# An antibody Fv against dodecin, swap by swap

The starting design was an antibody Fv set against the flavin-binding protein dodecin.

Target: MSDHVYKQIELTGSSTQSIQHAIENAIEKASRTLRNLHWFEVTDTRGHIESGKVIHWQVSLKVGLRIED

Starting design: VH: EVQLVESGGGLVQPKGSLKLSCATSGFTFSKYDMHWVRQAPGKDLEWVARIDSKKYKYATYYAASVKDRITISRDDSQSMLYLEMNSLRSEDTAMYYCVRDRDSEGIVLPAFWGQGTTLTVSS VL: EIQMTQTTSSLSASLGDRVTISCRASQDVQDILNWYQQQPDGAVKLLIYYASKLQSGVPSRFSGSGSGTDYSLTITNLEQEDIATYFCQQSFEAPLTFGGGTKLEIK

Computed backbone of the complex, before any changes:
């Protein structure tokens, strides 16, 4: 690991399929403008319940953005 | 020194076509994302299109307002950026800037700007 | 998409003054915000990136600050060459969007 400075950003992803897909959706969207995302930490997981069923998942992330000069 | 020189602007009729060029020098062109940004007279700057560097396989991105009418392309061997515009409308009248991204690995950031070339769409 | 608002469209100040130009984002852009100077002839130059980092070759009398949705560009010791329009721009999410600009005039 090189010496790097990271800015931490926050994202929330969602998915009707899985927690993993919710994470991947958030990272994919952010990567369109933030090419330098390097790590993530899940900070919260939620689900929406309707009529006794989990109908989607929401996952909040902290994401490390590597700063280059 | 980073240099970006746009050309190919001018007067065109509605529904016409035009191809803008940007000659670049002073940096390794293939390493950088490139942008076109425009500014209609008296209006805000508007990002138009981006083409990724060679490392990111030349992926292209367009503003919704111009999608399907505009094509960004590049020729790394000649260090040239292009913007081909079709089906031109009066709202496409603007100064068009060729812009280099700040670095090859960071956030998408329009950083080094050319002087611009003017496109005017007449009625 | 994220809307960038600069409520002050023009500003007059004297040589040597300190001025602050404001920019508000419609949602948190988490410091992924940049500032540009546009000269009267149309030339555009990057001044500040990541809200507060000074671009190489830019005088230290320019500085950026803020967080969340509220950001500022500060210019101290105003000089004649600072007559320009100043734009903020967010890179947090696509599409990239610019503020409407603040035109600075020197009395």
């Amino acid at each position: 690991m090189s010496d790097h400075v990271y800015k931490q950003i926050e994202l929330t992803g969602s998915s009707t399929q899985s927690i993993q897909h919710a994470i991947e959706n958030a990272i994919e969207k952010a990567s369109r403008t933030l090419r330098n995302l390097h790590w993530f930490e899940v900070t919260d997981t939620r689900g929406h319940i309707e009529s006794g069923k989990v109908i989607h998942w929401q996952v909040s992330l902290k994401v490390g953005l590597r700063i280059e000069d | 020194e980073v240099q970006l020189v746009e050309s190919g602007g001018g007067l065109v009729q509605p529904k016409g076509s035009l191809k803008l060029s940007c000659a670049t020098s002073g940096f390794t062109f293939s390493k950088y994302d490139m942008h076109w940004v425009r500014q209609a007279p008296g209006k805000d700057l508007e990002w138009v299109a981006r083409i990724d560097s060679k490392k990111y396989k030349y992926a292209t991105y367009y503003a919704a307002s111009v999608k399907d009418r505009i094509t960004i392309s590049r020729d790394d061997s000649q260090s040239m950026l292009y913007l081909e515009m079709n089906s031109l409308r009066s709202e496409d009248t603007a100064m068009y800037y060729c812009v280099r991204d700040r670095d090859s690995e960071g956030i998408v950031l329009p950083a080094f700007w050319g002087q611009g070339t003017t496109l005017t769409v007449s009625s | 998409e994220i809307q960038m608002t600069q409520t002050t469209s023009s500003l007059s100040a004297s040589l040597g003054d300190r001025v602050t130009i404001s920019c508000r984002a419609s949602q948190d852009v988490q410091d992924i915000l940049n500032w540009y100077q546009q000269q009267p002839d149309g030339a555009v130059k990057l001044l500040i990136y990541y809200a507060s980092k000074l671009q190489s070759g830019v005088p230290s009398r320019f500085s950026g600050s803020g967080s969340g949705t509220d950001y500022s560009l500060t210019i101290t010791n105003l000089e004649q060459e600072d007559i320009a329009t100043y734009f903020c721009q967010q890179s947090f999410e696509a599409p990239l969007t610019f503020g409407g600009g603040t035109k600075l005039e020197i009395k």

Numbering runs sequentially along each chain. Binder residues are marked heavy or light; all others are the target's. All structures and binding changes were computed, and none was checked by experiment.

The heavy chain gripped a target loop: heavy Asp33 and Asp52 formed salt bridges with Arg35, and heavy Tyr56 lay against it. In CDR-H3, heavy Ile107 rested on Leu34 and Leu65, and heavy Val108 on Thr33. The light chain covered a strand, with light Asp31 pairing with Lys7, light Gln30 against Ile9 and Glu10, and light Phe92 on Leu11.

Each step altered the template, meaning the best design so far.

## 1. Light Gln30Asn

Introduced into the template, light Gln30Asn produced a predicted loss in binding. The shorter CDR-L1 amide still hydrogen-bonded to the Glu10 backbone but no longer packed against that residue, and its own backbone let go of Lys7. Reduced reach may have been the cost.

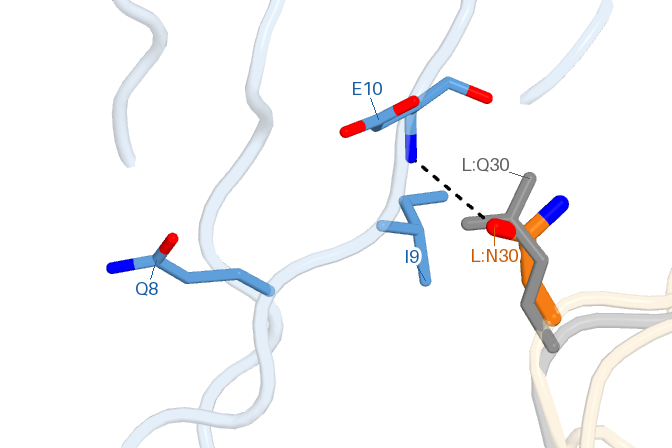
Light Gln30Asn beside Gln8, Ile9 and Glu10, with the old side chain gray, the new one orange and target residues blue. Each close-up shows one of several predicted models, with close polar atoms joined by dashes; the text counts only contacts that most of the models share.

## 2. Heavy Tyr56Phe

For heavy Tyr56Phe, the computed consequence was essentially no difference. Either CDR-H2 ring lay against Arg35, suggesting that the hydroxyl contributed little. The template kept tyrosine.

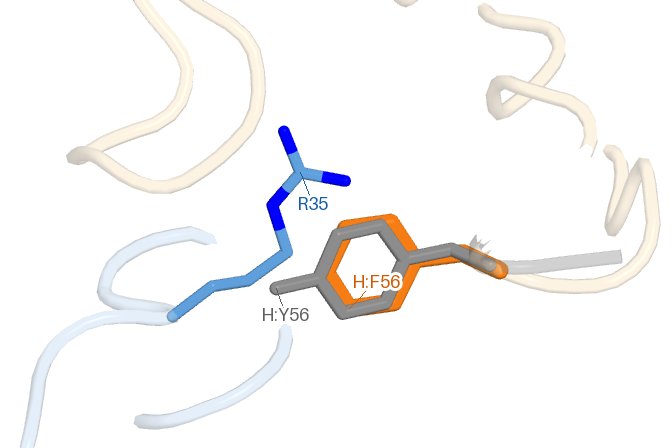
Heavy Tyr56Phe beside Arg35.

## 3. Heavy Tyr56Phe and heavy Arg102Asn

Heavy Tyr56Phe with heavy Arg102Asn was predicted to lower affinity sharply, and the complex could not be modelled reliably. Since the first swap was neutral alone, suspicion fell on the second. Heavy Arg102 had only grazed Glu68 and Asp69, but its charge may have complemented them or supported CDR-H3.

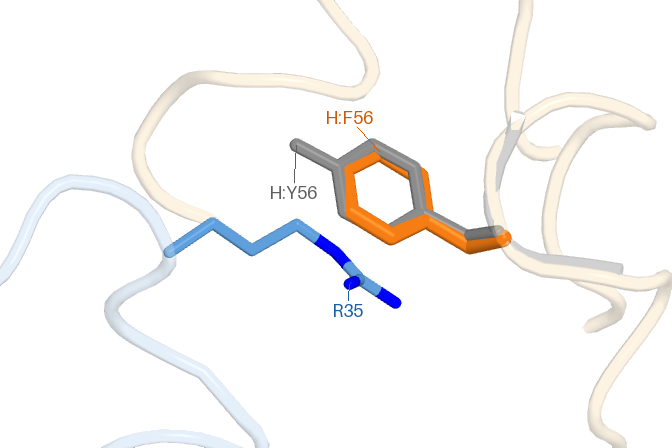
Heavy Tyr56Phe and the target's Arg35.

## 4. Light Phe92Ala

With light Phe92Ala included, the binder was expected to underperform the template. The backbone hydrogen bond to Thr33 survived, but a methyl group could not replace the CDR-L3 ring on Leu11. Lost hydrophobic cover was the likely cause.

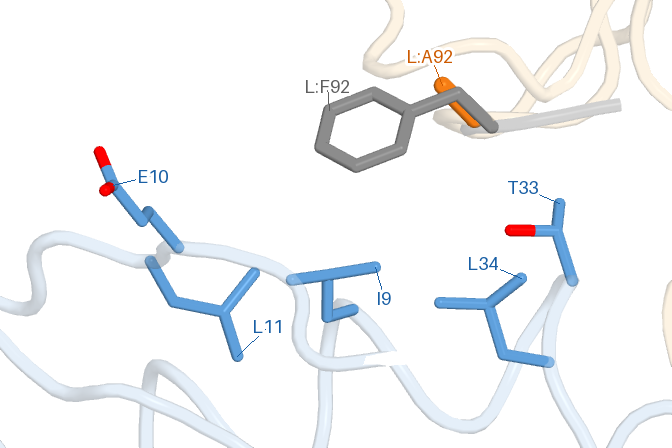
Light Phe92Ala among Ile9, Glu10, Leu11, Thr33 and Leu34.

## 5. Light Asp31Lys and light Lys53Gln

The variant carrying light Asp31Lys and light Lys53Gln was the weaker binder in the prediction, with no dependable placement. Light Asp31 had paired with Lys7, whereas light Lys53 only brushed Ile67. Repulsion from Lys7 was plausible, though neither swap was isolated.

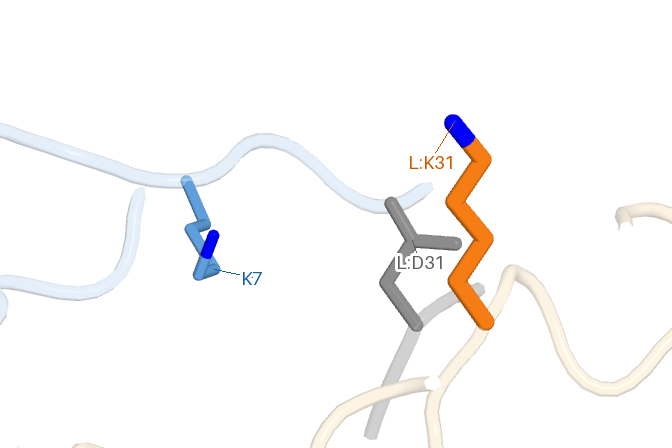
Light Asp31Lys beside Lys7.

## 6. Heavy Glu105Asn

Heavy Glu105Asn brought a computed loss in binding. The CDR-H3 glutamate had skimmed Arg35 and Asn36; the asparagine's backbone bonded to Asn36, while light Tyr50 left Leu65. Removing negative charge near Arg35 may have outweighed the new bond.

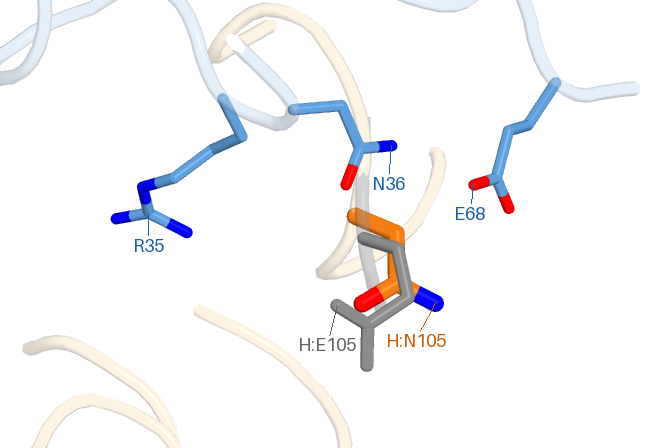
Heavy Glu105Asn near Arg35, Asn36 and Glu68.

## 7. Heavy Asp33Tyr and light Lys53Arg

The predicted effect of heavy Asp33Tyr with light Lys53Arg was a large loss, and no trustworthy arrangement emerged. The first swap put a bulky, neutral ring where CDR-H1 had formed a salt bridge with Arg35. The second conserved a peripheral charge, so the first seemed likelier to be responsible, though it was not tested alone.

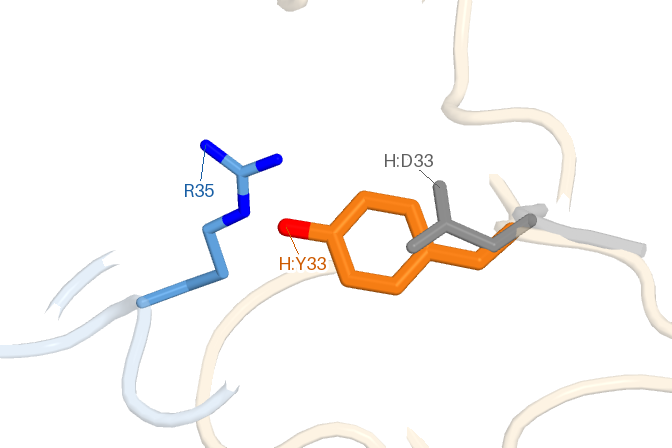
Heavy Asp33Tyr beside Arg35.

## 8. Light Lys53Ile and light Phe92Ser

Light Lys53Ile with light Phe92Ser was predicted to be affinity-lowering. The isoleucine found no lasting partner. The serine, like alanine earlier, kept the backbone bond to Thr33 but lost Leu11, which again suggested that a ring suited this site.

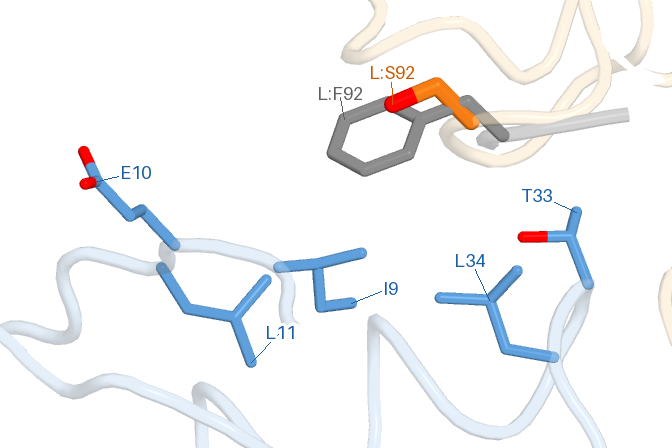
Light Phe92Ser among Ile9, Glu10, Leu11, Thr33 and Leu34.

## 9. Light Tyr49Lys

With light Tyr49Lys, the binder was expected to fall behind the template, and its placement became uncertain. This framework tyrosine had scarcely reached Asp69, so contacts did not explain the result. It may have supported neighboring loops.

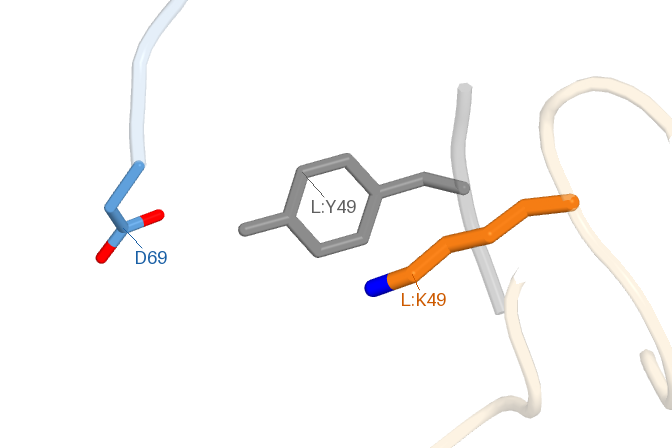
Light Tyr49Lys near Asp69.

## 10. Light Gln30Tyr

The light Gln30Tyr variant was modelled as neither stronger nor weaker. Like glutamine, tyrosine packed along Ile9 and Glu10 and bonded to the Glu10 backbone. The bond to Lys7 vanished, as with asparagine, so its loss alone probably did not explain step 1. Glutamine stayed.

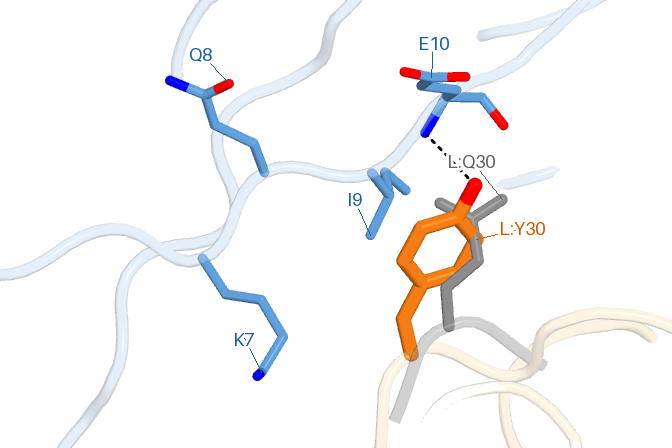
Light Gln30Tyr along Lys7, Gln8, Ile9 and Glu10.

## 11. Heavy Tyr56His

Heavy Tyr56His produced a predicted gain in binding and entered the template. The smaller ring hardly met Arg35, and heavy Asp52 lost its salt bridge. However, heavy Gly106 gained a backbone-to-backbone bond with Arg35, and heavy Val108 packed against it. Histidine may have let the arginine settle toward CDR-H3.

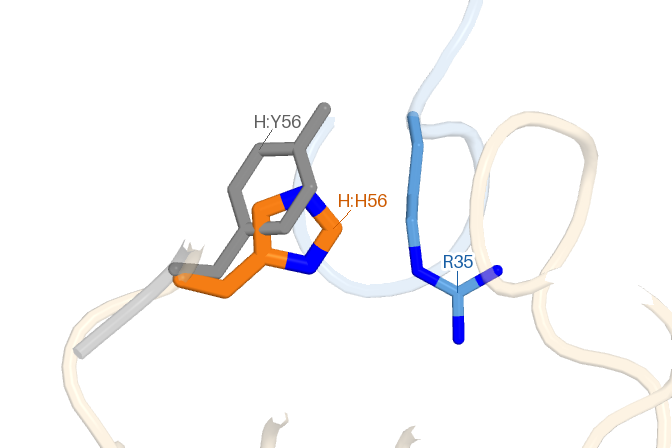
Heavy Tyr56His beside Arg35.

## 12. Heavy Asp103Arg

For heavy Asp103Arg, the computed consequence was a loss. The aspartate had no steady partner, and the arginine formed a salt bridge with Glu68. But hydrogen bonds from heavy Gly106 to Arg35 and light Tyr50 to Asn36 disappeared, suggesting that a peripheral gain had disturbed the center.

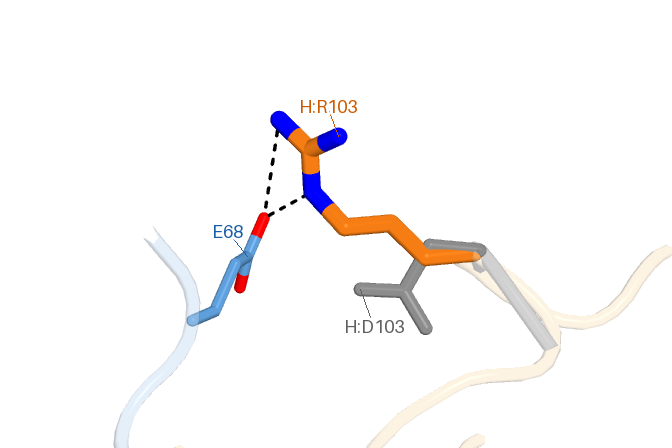
Heavy Asp103Arg beside Glu68.

## 13. Heavy Asp103Lys and light Gln30Tyr

Heavy Asp103Lys with light Gln30Tyr was predicted to preserve affinity. The lysine reached the Asp69 backbone, and the tyrosine held Ile9 and the Glu10 backbone. Arg35 regained heavy Asp52 but lost bonds to heavy Asp101, Gly106 and Ile107, in an apparently even trade. Neither swap was kept.

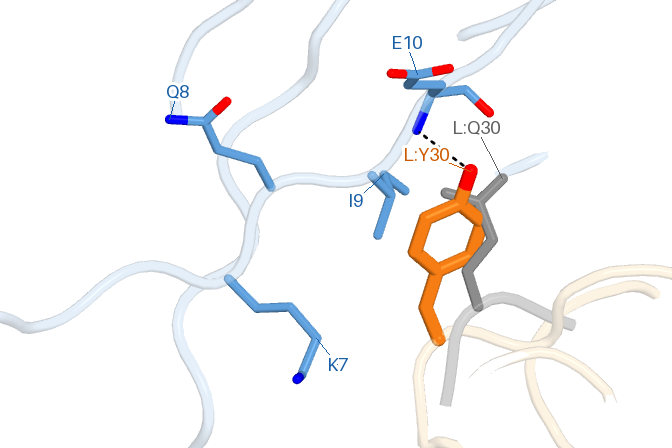
Light Gln30Tyr and the target's Lys7, Gln8, Ile9 and Glu10.

## 14. Heavy Ile107Phe

With heavy Ile107Phe, the binder was expected to trail the template. Isoleucine had packed on Leu34 and bonded to Arg35 through its backbone; phenylalanine only grazed them and Thr33. The flat ring probably fitted less well than the branched side chain.

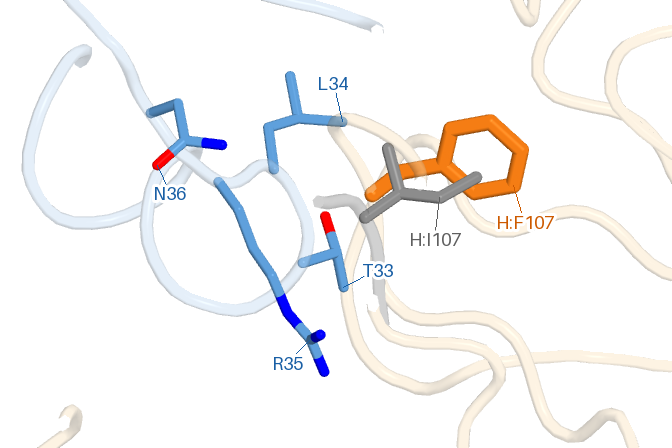
Heavy Ile107Phe near Thr33, Leu34, Arg35 and Asn36.

## 15. Heavy Gly106His and light Phe92Tyr

The variant with heavy Gly106His and light Phe92Tyr was the weaker binder by prediction. Histidine packed on Asn36 and Arg66 through Glu68 and bonded to Asp69. Tyrosine kept Leu11 and added a bond to the Glu10 backbone. Arg35 shifted from CDR-H3 partners toward heavy Asp52 and His56. These contacts neither explained the loss nor assigned it to one swap.

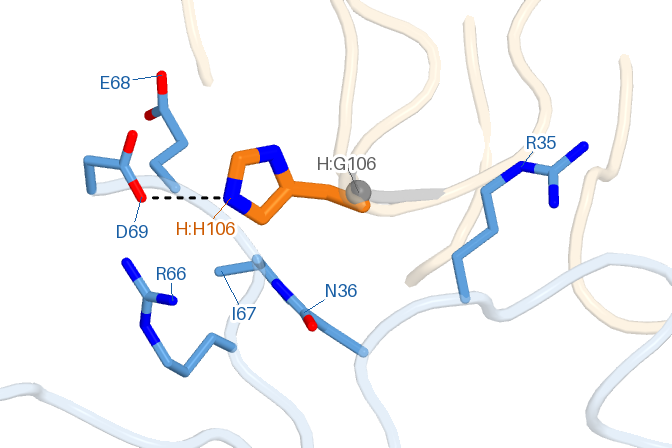
Heavy Gly106His among Arg35, Asn36, Arg66, Ile67, Glu68 and Asp69.

## 16. Light Asp31Tyr

Light Asp31Tyr produced a predicted loss in binding. The salt bridge to Lys7 disappeared, the ring found no stable contact, and light Gln30 also released Lys7. As in step 5, this position appeared to need an acid.

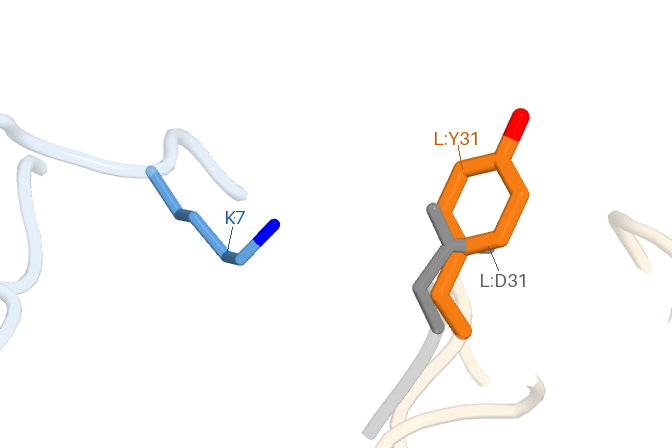
Light Asp31Tyr beside Lys7.

## 17. Heavy Gly106Gln and light Asp31Glu

For heavy Gly106Gln with light Asp31Glu, the computed consequence was a gain, and both entered the template. Glutamine kept glycine's backbone-to-backbone bond with Arg35, packed on Asn36 and Glu68, and bonded to the Glu68 backbone. Glutamate preserved the Lys7 salt bridge. Arg35 shifted toward heavy Asp52 and His56 as in step 15, so that shift alone was unlikely to explain the gain. Neither swap could be credited separately.

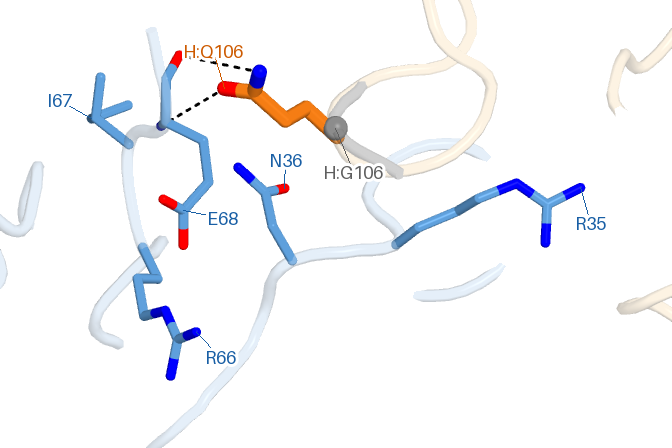
Heavy Gly106Gln among Arg35, Asn36, Arg66, Ile67 and Glu68.

## What the target wants

The best design carried heavy Tyr56His, heavy Gly106Gln and light Asp31Glu. It was predicted to bind far better than the start, with moderate confidence in its interface.

Final design: VH: EVQLVESGGGLVQPKGSLKLSCATSGFTFSKYDMHWVRQAPGKDLEWVARIDSKKHKYATYYAASVKDRITISRDDSQSMLYLEMNSLRSEDTAMYYCVRDRDSEQIVLPAFWGQGTTLTVSS VL: EIQMTQTTSSLSASLGDRVTISCRASQDVQEILNWYQQQPDGAVKLLIYYASKLQSGVPSRFSGSGSGTDYSLTITNLEQEDIATYFCQQSFEAPLTFGGGTKLEIK

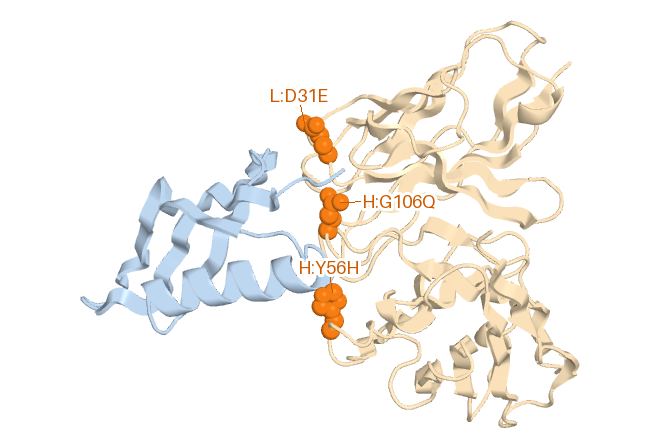
The final complex, with the target pale blue, the binder pale orange and the changed side chains as orange spheres.

The predictions favored surrounding Arg35 with acids at heavy 33 and 52 and histidine at heavy 56, while preserving backbone bonds to Thr33 and Arg35. They favored isoleucine at heavy 107 for Leu34, phenylalanine at light 92 for Leu11, and an acid at light 31 for Lys7. Glutamine or tyrosine served at light 30. Glutamine at heavy 106 was favored in combination with glutamate at light 31.

They argued against removing the acids facing Arg35 and Lys7, shrinking light 30 or 92, and putting phenylalanine at heavy 107. Even lightly engaged residues, such as heavy Arg102, heavy Glu105 and light Tyr49, seemed best retained, and extra contacts with Glu68 and Asp69 did not guarantee a predicted gain.